# Mutational analysis of a minibinder designed against KLTH0D06072p

The target is KLTH0D06072p from Lachancea.

Target sequence: MDTALAQLILDDNEKLGTLIFALGETARHYFEHQLSSSAGTMSSVRASTNSRCNIKVLFLNKLQYLFMYLTKLEGEGNGQELGLTNLIIYGLDEALELVDDKLSIAQTRLANLIFNVAFKVRARHRVEVQFISSKDDVHDNLNRLEQYWQEVC

Starting binder sequence: MKIIESPNGFIELYEEDEDSIEENIRWILERFERRLRELLEDPDGTEEEIRRLARRFSEWIEIVENA

Predicted complex (target, then binder):
């Protein structure tokens, strides 16, 4: 997450809009407790101007609400009027309650629905879409589903 | 949606709230209804497009109702 935030802050786009869906306890803890004003990932000039870096984090308690918000974003009539250039989903791995690299039938269905609609948002509105893991574990099966939808949308 | 104090001034933190969720669900349901009506009134609308939209709507309701 630190690398993604650093890149967003250093990007000199005048209308940079970023929305982050933060899922689960690790992602919440990161934004509430691990960020500091002196963390050093933010440059002095660009860190001081809100007009150049517009990052909004929405904490979600249920994956169903993520699916709802992604469906709403896909359905917006004009992508440029969204003001959104980057969409980040942080902590899908924790929110799915993955144990090791195993996906149940229900987890697989929900993950497929989320990836499908997220990459349709990218295609329709020309928004960069990223999924960032909140756990250090490797999730090969989840990563394969993400890669599939990224390629076919 | 509640605003939580921003730790760095660049990042705005939001909580979801029940009123915001209900408004978004209503917006999406109205959008599905509007698109279905448009397809039914379109002389070039196909049965396959209508069925696809109805399937998406049903899946959406099922997922959101189990929240």
């Amino acid at each position: 997450m630190d690398t993604a935030l650093a890149q967003l802050i250093l990007d000199d786009n005048e209308k940079l809009g970023t929305l982050i869906f933060a899922l689960g306890e690790t992602a919440r803890h990161y934004f509430e407790h691990q960020l500091s004003s002196s963390a050093g990932t933010m440059s002095s000039v660009r860190a001081s101007t809100n007009s150049r870096c517009n990052i909004k984090v929405l904490f979600l308690n249920k994956l169903q609400y993520l699916f709802m918000y992604l469906t709403k974003l896909e359905g917006e009539g004009n992508g440029q009027e969204l003001g959104l250039t980057n969409l980040i989903i942080y902590g899908l791995d924790e929110a799915l309650e993955l144990v090791d690299d195993k996906l149940s039938i229900a987890q697989t269905r929900l993950a497929n629905l989320i990836f499908n609609v997220a990459f349709k948002v990218r295609a329709r509105h020309r928004v960069e879409v990223q999924f960032i893991s909140s756990k250090d574990d490797v999730h090969d099966n989840l990563n394969r589903l993400e890669q599939y939808w990224q390629e076919v949308c | 949606m509640k605003i939580i104090e921003s730790p760095n001034g660049f990042i705005e933190l939001y909580e979801e709230d029940e009123d915001s969720i209900e408004e978004n669900i209503r917006w999406i349901l109205e959008r599905f209804e509007r698109r279905l009506r448009e397809l039914l009134e379109d002389p070039d609308g196909t049965e396959e497009e209508i069925r696809r939209l109805a399937r998406r709507f049903s899946e959406w309701i099922e997922i959101v109702e189990n929240a």

All structures and binding effects here are model predictions, and experiments might show something different.

## L13F

The L13F mutant is predicted to associate with the target about as readily as the parent sequence, the best design so far and here the starting binder. Leu13, on the binder's strand, rests against target Phe31, Val57 and Phe59. Phenylalanine meets the same residues, suggesting that this hydrophobic patch accepts a ring without rewarding it. Leu13 is retained.

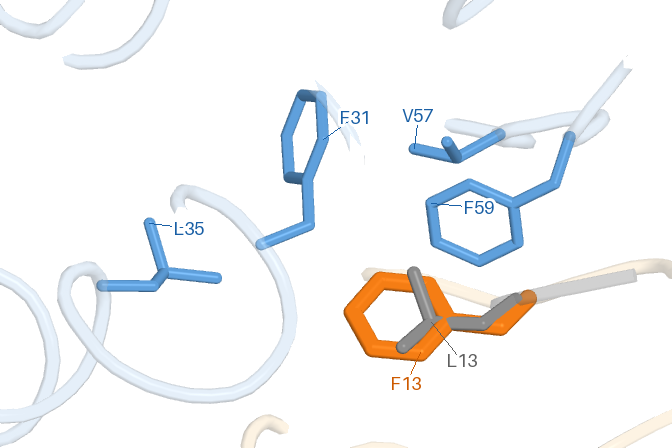
L13F beside target Phe31, Leu35, Val57 and Phe59, with the old side chain in gray, the new one in orange and target residues in blue. Only one of the repeated predictions is pictured each time, with dashes for its possible hydrogen bonds; some don't hold up in repeat predictions, and the text doesn't count them.

## W60T

With W60T, the binder is predicted to be on a par with the parent sequence. Trp60, in the binder's second helix, covers target Phe67, Met68 and Thr71 and hydrogen-bonds to Thr71, whereas threonine only grazes Phe67. Binder Val64 now reaches target Met68, which may partly compensate. The mutation is not kept.

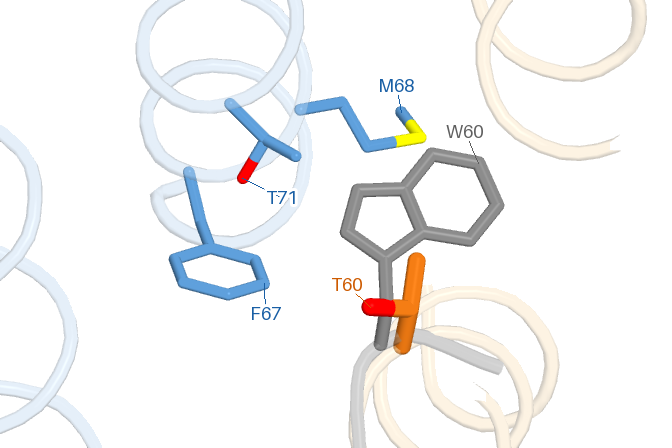
W60T with target Phe67, Met68 and Thr71.

## E12D, E15K, R31K and R56L

For E12D, E15K, R31K and R56L together, predicted binding is weakened relative to the parent sequence, and no reliable bound arrangement emerges. In the parent, binder Glu12 pairs with the target strand and binder Arg31 hydrogen-bonds to the backbone of target Gly75. Binder Glu15 and Arg56 form salt bridges with target Arg28 and Glu74, respectively. Removing those charge pairs is a plausible cause, although neither is tested alone. The set is discarded.

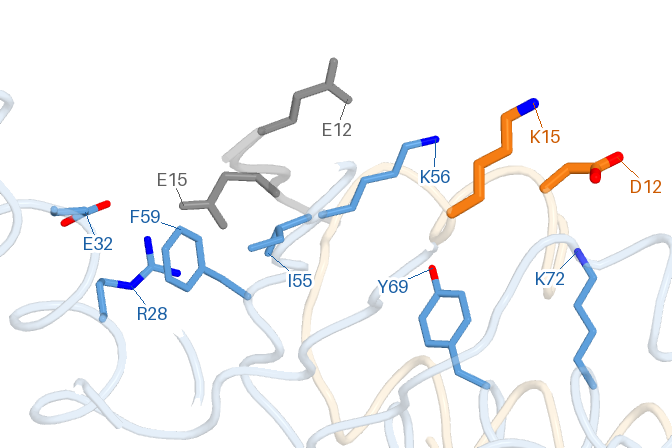
E12D and E15K, laid onto the parent's pose, with target Arg28, Glu32, Ile55, Lys56 and Phe59.

## P7D, I21W, R31N and E62F

The mutant carrying P7D, I21W, R31N and E62F is expected to associate about as readily as the parent sequence. Its pose shifts. In the binder's first helix, Trp21 keeps target Tyr65 and exchanges Met68 for Gln64. Binder Phe62 replaces a salt bridge to target Arg109 with packing against Arg109, Leu110 and Leu113. Binder Asp7 and Asn31 find no lasting partner. Gains and losses may cancel, and the parent stays.

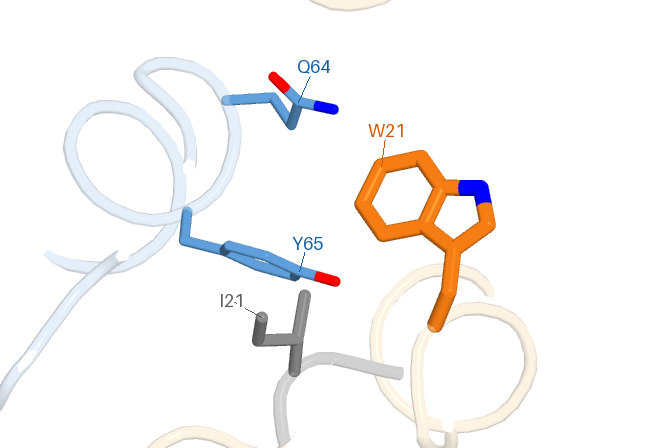
I21W with target Gln64 and Tyr65, the old binder laid onto the new pose.

## E59Y

E59Y gives a binder computed to be roughly level with the parent sequence. Glu59, in the binder's second helix, only brushes target Arg109 and Leu113. Tyrosine lies against both and hydrogen-bonds to Arg109, yet the closer contact brings no evident benefit. Glu59 remains.

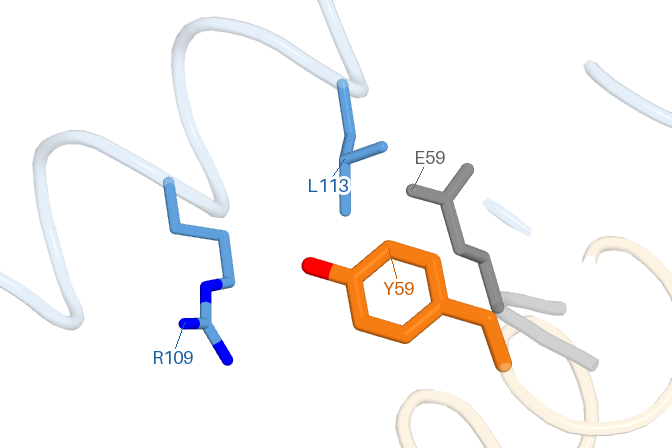
E59Y with target Arg109 and Leu113.

## M1I, F10V, E12W and I63S

With M1I, F10V, E12W and I63S, modelled binding is weaker than for the parent sequence, and the binder cannot be placed with confidence. In the parent, binder Met1 touches target Leu58, binder Phe10 meets target Met42, Ala47 and Cys53, and binder Glu12 joins the strand pairing. Binder Ile63 sits against target Gln64, Phe67, Leu110 and Leu113, a largely nonpolar surface that serine probably suits poorly. The other mutations may also contribute, and none is kept.

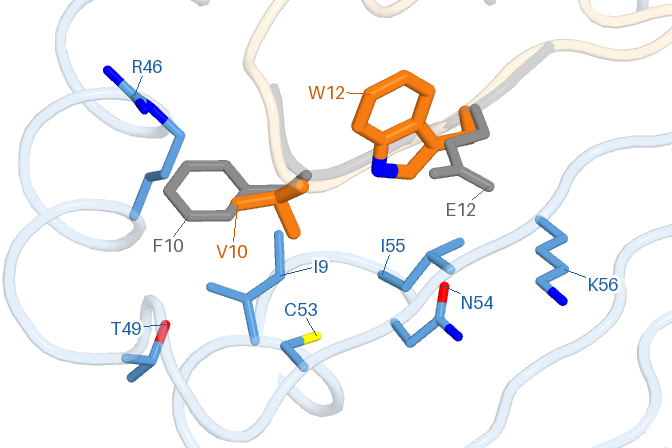
F10V and E12W with target Ile9, Arg46, Cys53, Ile55 and Lys56.

## N8Q, F10W, R31E and I63A

The N8Q, F10W, R31E and I63A mutant is predicted to associate less readily than the parent sequence. Its placement is too uncertain to assign new contacts. Binder Asn8 is peripheral in the parent, while the other mutations enlarge the loop residue Phe10, reverse the charge of Arg31 and shorten Ile63. This mutant and the previous one both alter positions 10 and 63, which casts suspicion on them without separating them. The parent is retained.

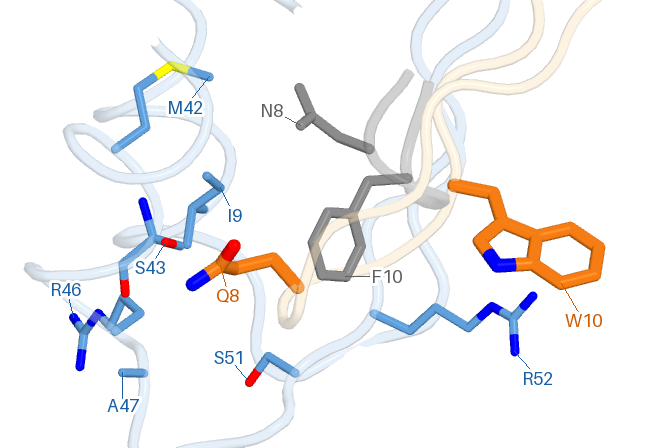
F10W and N8Q with target Ile9, Met42, Arg46 and Ala47.

## E16M

E16M leaves the binder comparable to the parent sequence in predicted affinity. Glu16, in the loop after the binder's strand, contacts target Leu60 and Tyr65 and hydrogen-bonds to the Asn61 backbone. Methionine instead lies against target Leu58, Leu60 and Tyr69, apparently an even trade of polar for nonpolar contact. It is not adopted.

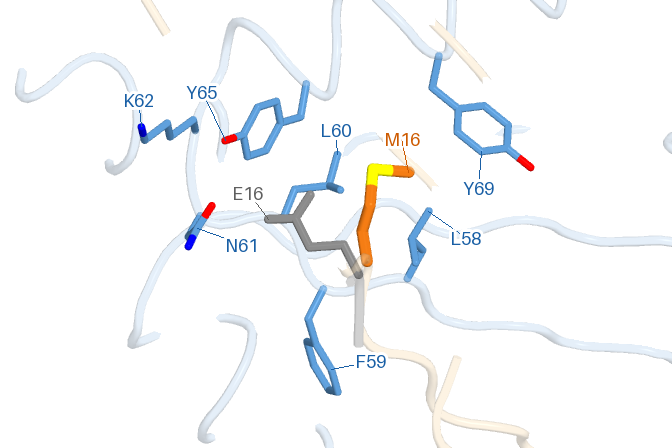
E16M with target Leu58, Leu60, Asn61, Tyr65 and Tyr69.

## M1P

For M1P, predicted binding is improved relative to the parent sequence. The binder's N-terminal methionine touches target Leu58, but proline has no stable partner, so local contacts do not explain the gain. Elsewhere, binder Asn8 gains target Leu5 and Ile9 and binder Glu12 gains target Lys56, while binder Ile4 and Glu15 leave target Phe59. The N-terminal loop may settle more favorably. M1P enters the parent sequence.

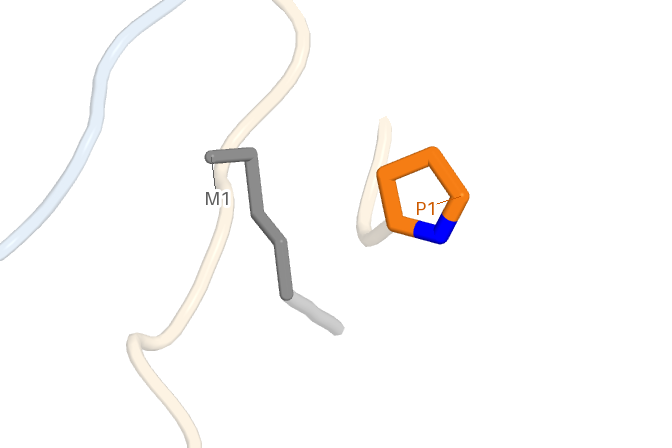
M1P, with the old binder laid onto the new pose and no target residue near enough to draw.

## S6F, E12D, I25V and A67K

The mutant combining S6F, E12D, I25V and A67K is expected to associate less readily than the parent sequence. Binder Phe6 picks up target Ile9, but the other sites give up packing. Binder Asp12 preserves the backbone hydrogen bonds to target Ile55 and Val57 while losing Lys56. Binder Val25 scarcely reaches target Met68, and binder Lys67 loses alanine's contact with target Gln64. These losses may outweigh the gain, and the set is dropped.

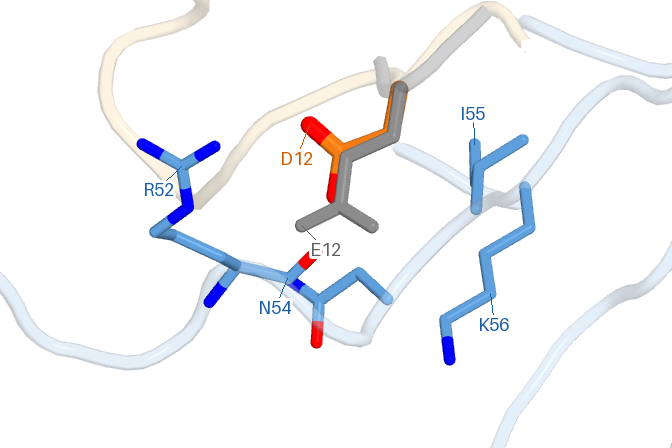
E12D with target Arg52, Asn54, Ile55 and Lys56.

## L13F in the M1P background

Added to M1P, L13F yields a binder predicted to match the parent sequence. Like leucine, binder Phe13 contacts target Phe31, Val57 and Phe59. Nearby, binder Ile4 regains target Phe59 while binder Asn8 loses its packing. The extra bulk again seems to offer no net advantage, and Leu13 stays.

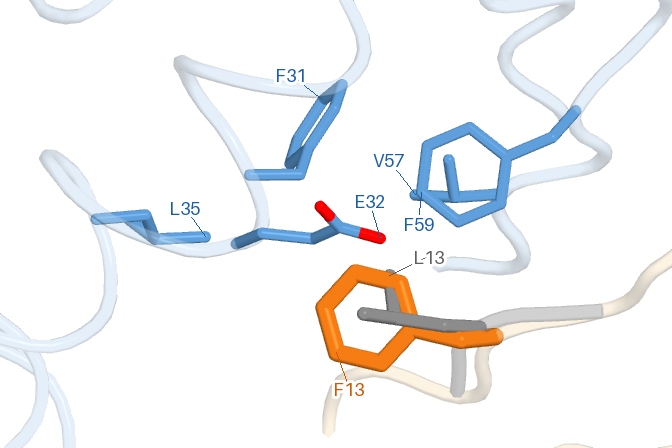
L13F with target Phe31, Glu32, Leu35, Val57 and Phe59.

## I63K

With I63K, computed binding is greatly weakened relative to the parent sequence, and no dependable pose is found. In the parent, Ile63 of the binder's second helix fits against target Gln64, Phe67 and Leu113. Lysine would bring a charge onto this mostly hydrophobic surface, near target Arg109, probably at a high cost in desolvation and perhaps repulsion. This single mutation identifies position 63 as sensitive, and it is rejected.

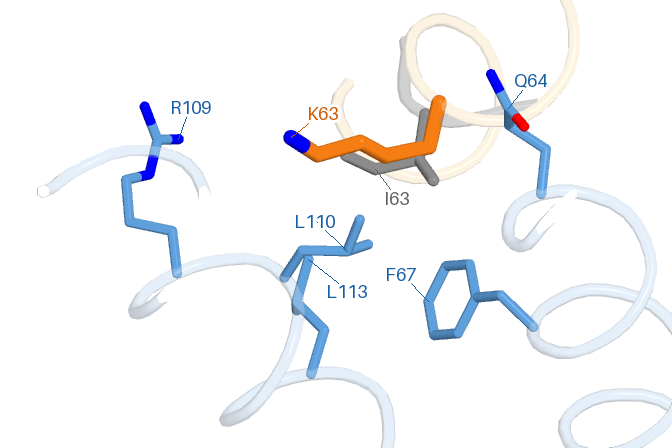
I63K with target Gln64, Phe67, Arg109, Leu110 and Leu113.

## I28V

The I28V mutant is predicted to associate more readily than the parent sequence. Ile28, in the binder's first helix, contacts target Met68 and Lys72, whereas valine keeps only Lys72. The smaller side chain may let the helices sit together more comfortably, but the contacts alone do not account for the improvement. I28V is carried forward with M1P.

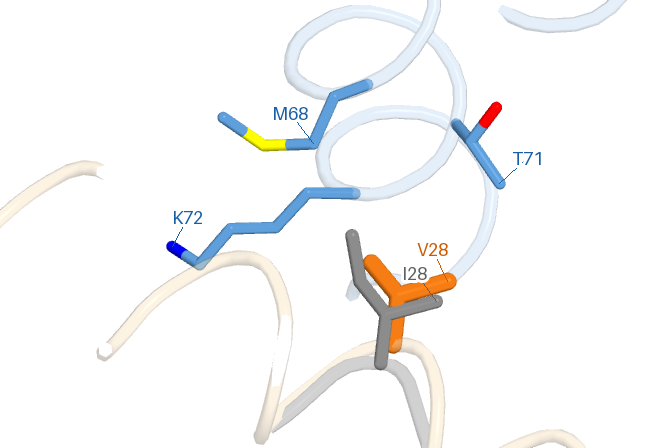
I28V with target Met68, Thr71 and Lys72.

## E16V, R31Y, R56E and I63S

E16V, R31Y, R56E and I63S are predicted to make a far poorer binder than the parent sequence. Binder Val16 loses glutamate's hydrogen bonds to target Asn61, and binder Tyr31 touches target Thr71 and Gly75 without arginine's hydrogen bond. Position 56 switches its salt bridge from target Glu74 to Lys120. Binder Ser63 keeps target Gln64 but loses Phe67, consistent with a need for hydrophobic bulk there, though the penalty may be shared. None is kept.

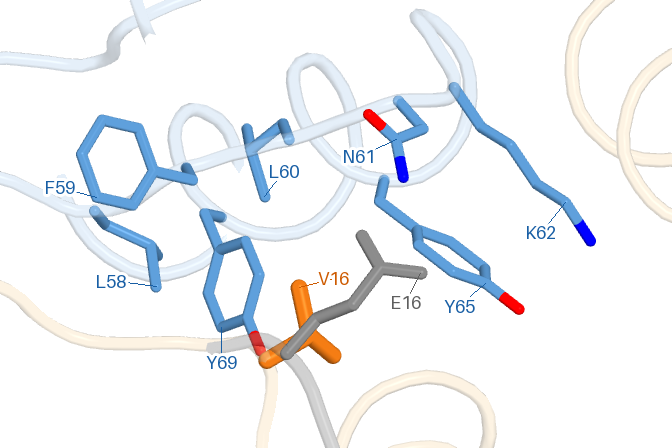
E16V with target Leu58, Phe59, Leu60, Asn61, Tyr65 and Tyr69.

## E5P

For E5P, modelled binding is essentially unchanged relative to the parent sequence. Glu5, in the binder's N-terminal loop, skims target Gly40 and Met42, and proline makes only glancing contact with Met42. The position appears to contribute little with either residue, and Glu5 is retained.

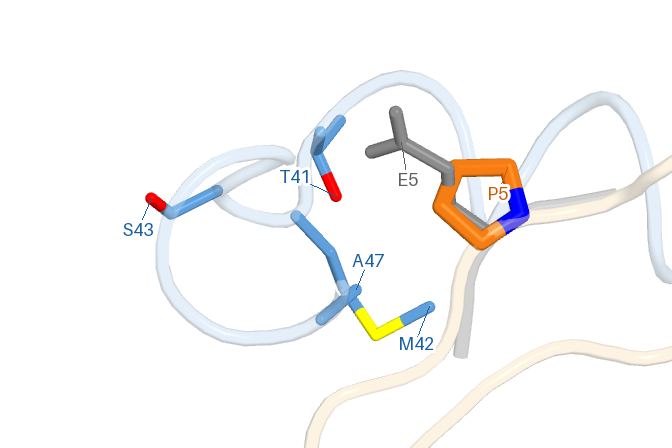
E5P with target Thr41, Met42, Ser43 and Ala47.

## F10N

The F10N mutant is expected to associate about as readily as the parent sequence. In this parent, binder Phe10 lies only loosely against target Cys53, Asn54 and Ile55. With asparagine, its backbone hydrogen-bonds to that of target Ile55. The ring seems dispensable in this background, but the mutation is not adopted on its own.

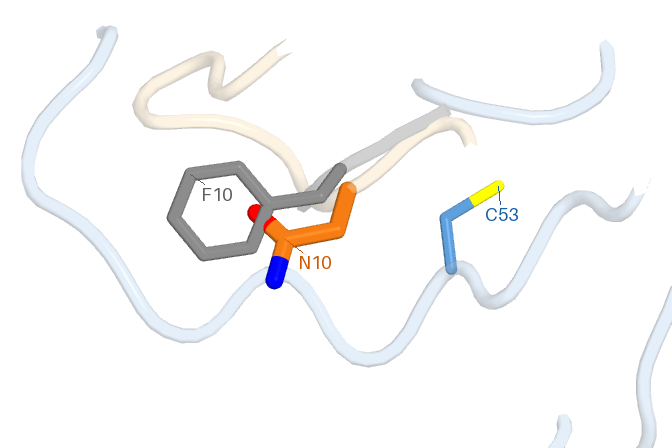
F10N with target Cys53.

## I3E, F10N, N24T and W60F

Together, I3E, F10N, N24T and W60F are predicted to give a better binder than the parent sequence. Binder position 3 still has no steady partner, while binder Asn10 now rests against target Arg46. In the binder's first helix, Thr24 adds target Tyr69 to the existing contacts with Met68 and Lys72. Binder Phe60 covers target Phe67, Met68 and Thr71 as tryptophan does, without the hydrogen bond. A better fit along this target helix is plausible, but no single mutation can be credited. All four enter the parent sequence.

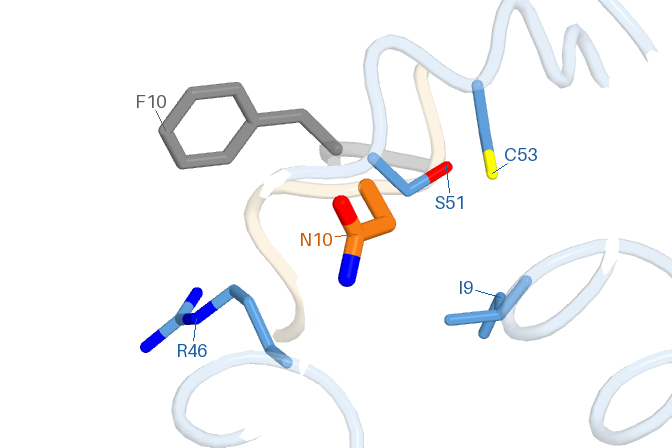
F10N with target Ile9, Arg46, Ser51 and Cys53.

## P1Y, I4K, S20L and E62Y

With P1Y, I4K, S20L and E62Y, predicted binding is weakened relative to the parent sequence. Binder Tyr1 adds target Tyr69, which position 20 still hardly reaches. Binder Lys4 forms a salt bridge with target Glu32 but also approaches the positive Arg28. Binder Tyr62 touches target Arg109 without the former salt bridge, and binder Glu16 loses its backbone hydrogen bond to target Phe59. Repulsion and frayed strand pairing may both contribute. The set is discarded.

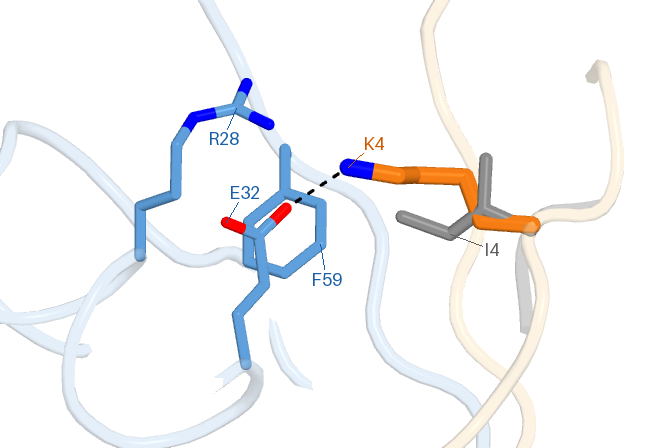
I4K with target Arg28, Glu32 and Phe59.

## I11M, E16K, R31H and N66G

The I11M, E16K, R31H and N66G mutant is computed to associate less readily than the parent sequence. Binder Met11 extends beyond target Leu5 and Ile55 to Phe31 and Leu35, while binder Leu13 loses target Phe31. Binder Lys16 gives up target Tyr69 and the backbone bond to Phe59, and binder His31 touches target Gly75 without hydrogen-bonding to it. Gly66, at the interface margin, could also loosen the binder's second helix. These effects cannot be separated, and the parent is retained.

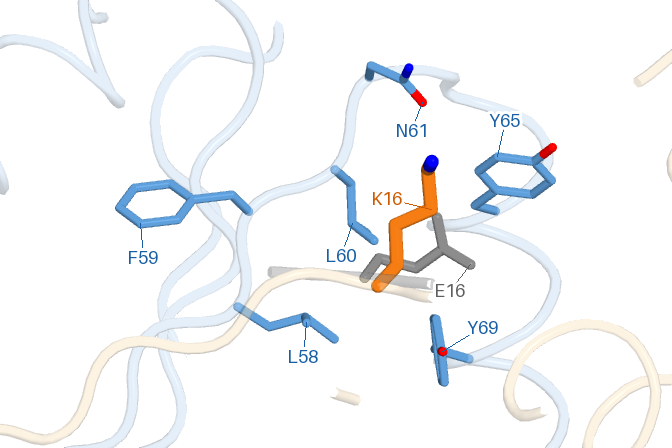
E16K with target Phe59, Leu60, Asn61, Tyr65 and Tyr69.

## M1P, I3E, F10N, N24T, I28V and W60F combined

The best design overall carries these six mutations. It is predicted to bind far better than the starting sequence, and its interface is modelled with confidence.

Final binder sequence: PKEIESPNGNIELYEEDEDSIEETIRWVLERFERRLRELLEDPDGTEEEIRRLARRFSEFIEIVENA

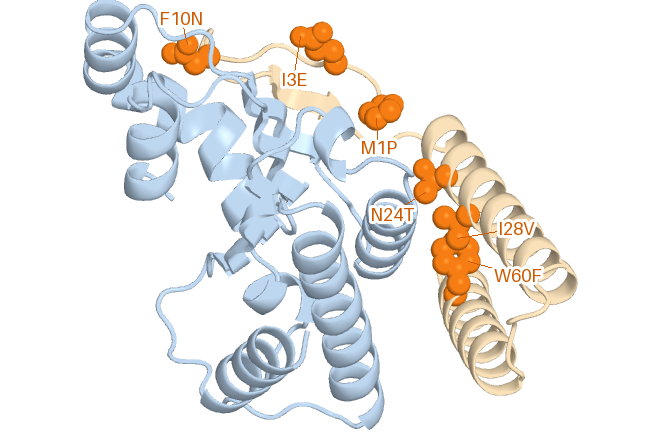
The whole final complex, with the target in pale blue, the binder in pale orange and side chains that differ from the start as orange spheres.

The predictions favor a binder that pairs a strand with the target and lays two helices against its helical surface. Binder Glu12, Tyr14 and Glu16 supply backbone hydrogen bonds along target Ile55, Val57 and Phe59. Binder position 13 fills the adjoining hydrophobic patch about equally well with leucine or phenylalanine.

In the helices, the clearest preference is for a hydrophobic side chain such as isoleucine at binder position 63, facing target Phe67 and Leu113. Lysine there is strongly disfavored, and every combination containing serine or alanine there also has weaker predicted binding. Binder Ile21, Thr24, Ile25, Trp27, Val28 and Phe60 cover the target helix around Met68 and Lys72. More bulk is not necessarily useful: valine is preferred to isoleucine at 28, and tryptophan is dispensable at 60.

At the edges, the favored design pairs binder Glu15, Arg56 and Glu62 with target Arg28, Glu74 and Arg109, respectively. These positions are altered only in combinations, and one of those tolerates phenylalanine at 62, so their individual worth is uncertain. The predictions favor preserving the strand pairing and complementary charges, and above all avoiding lysine, and probably very small residues, at position 63.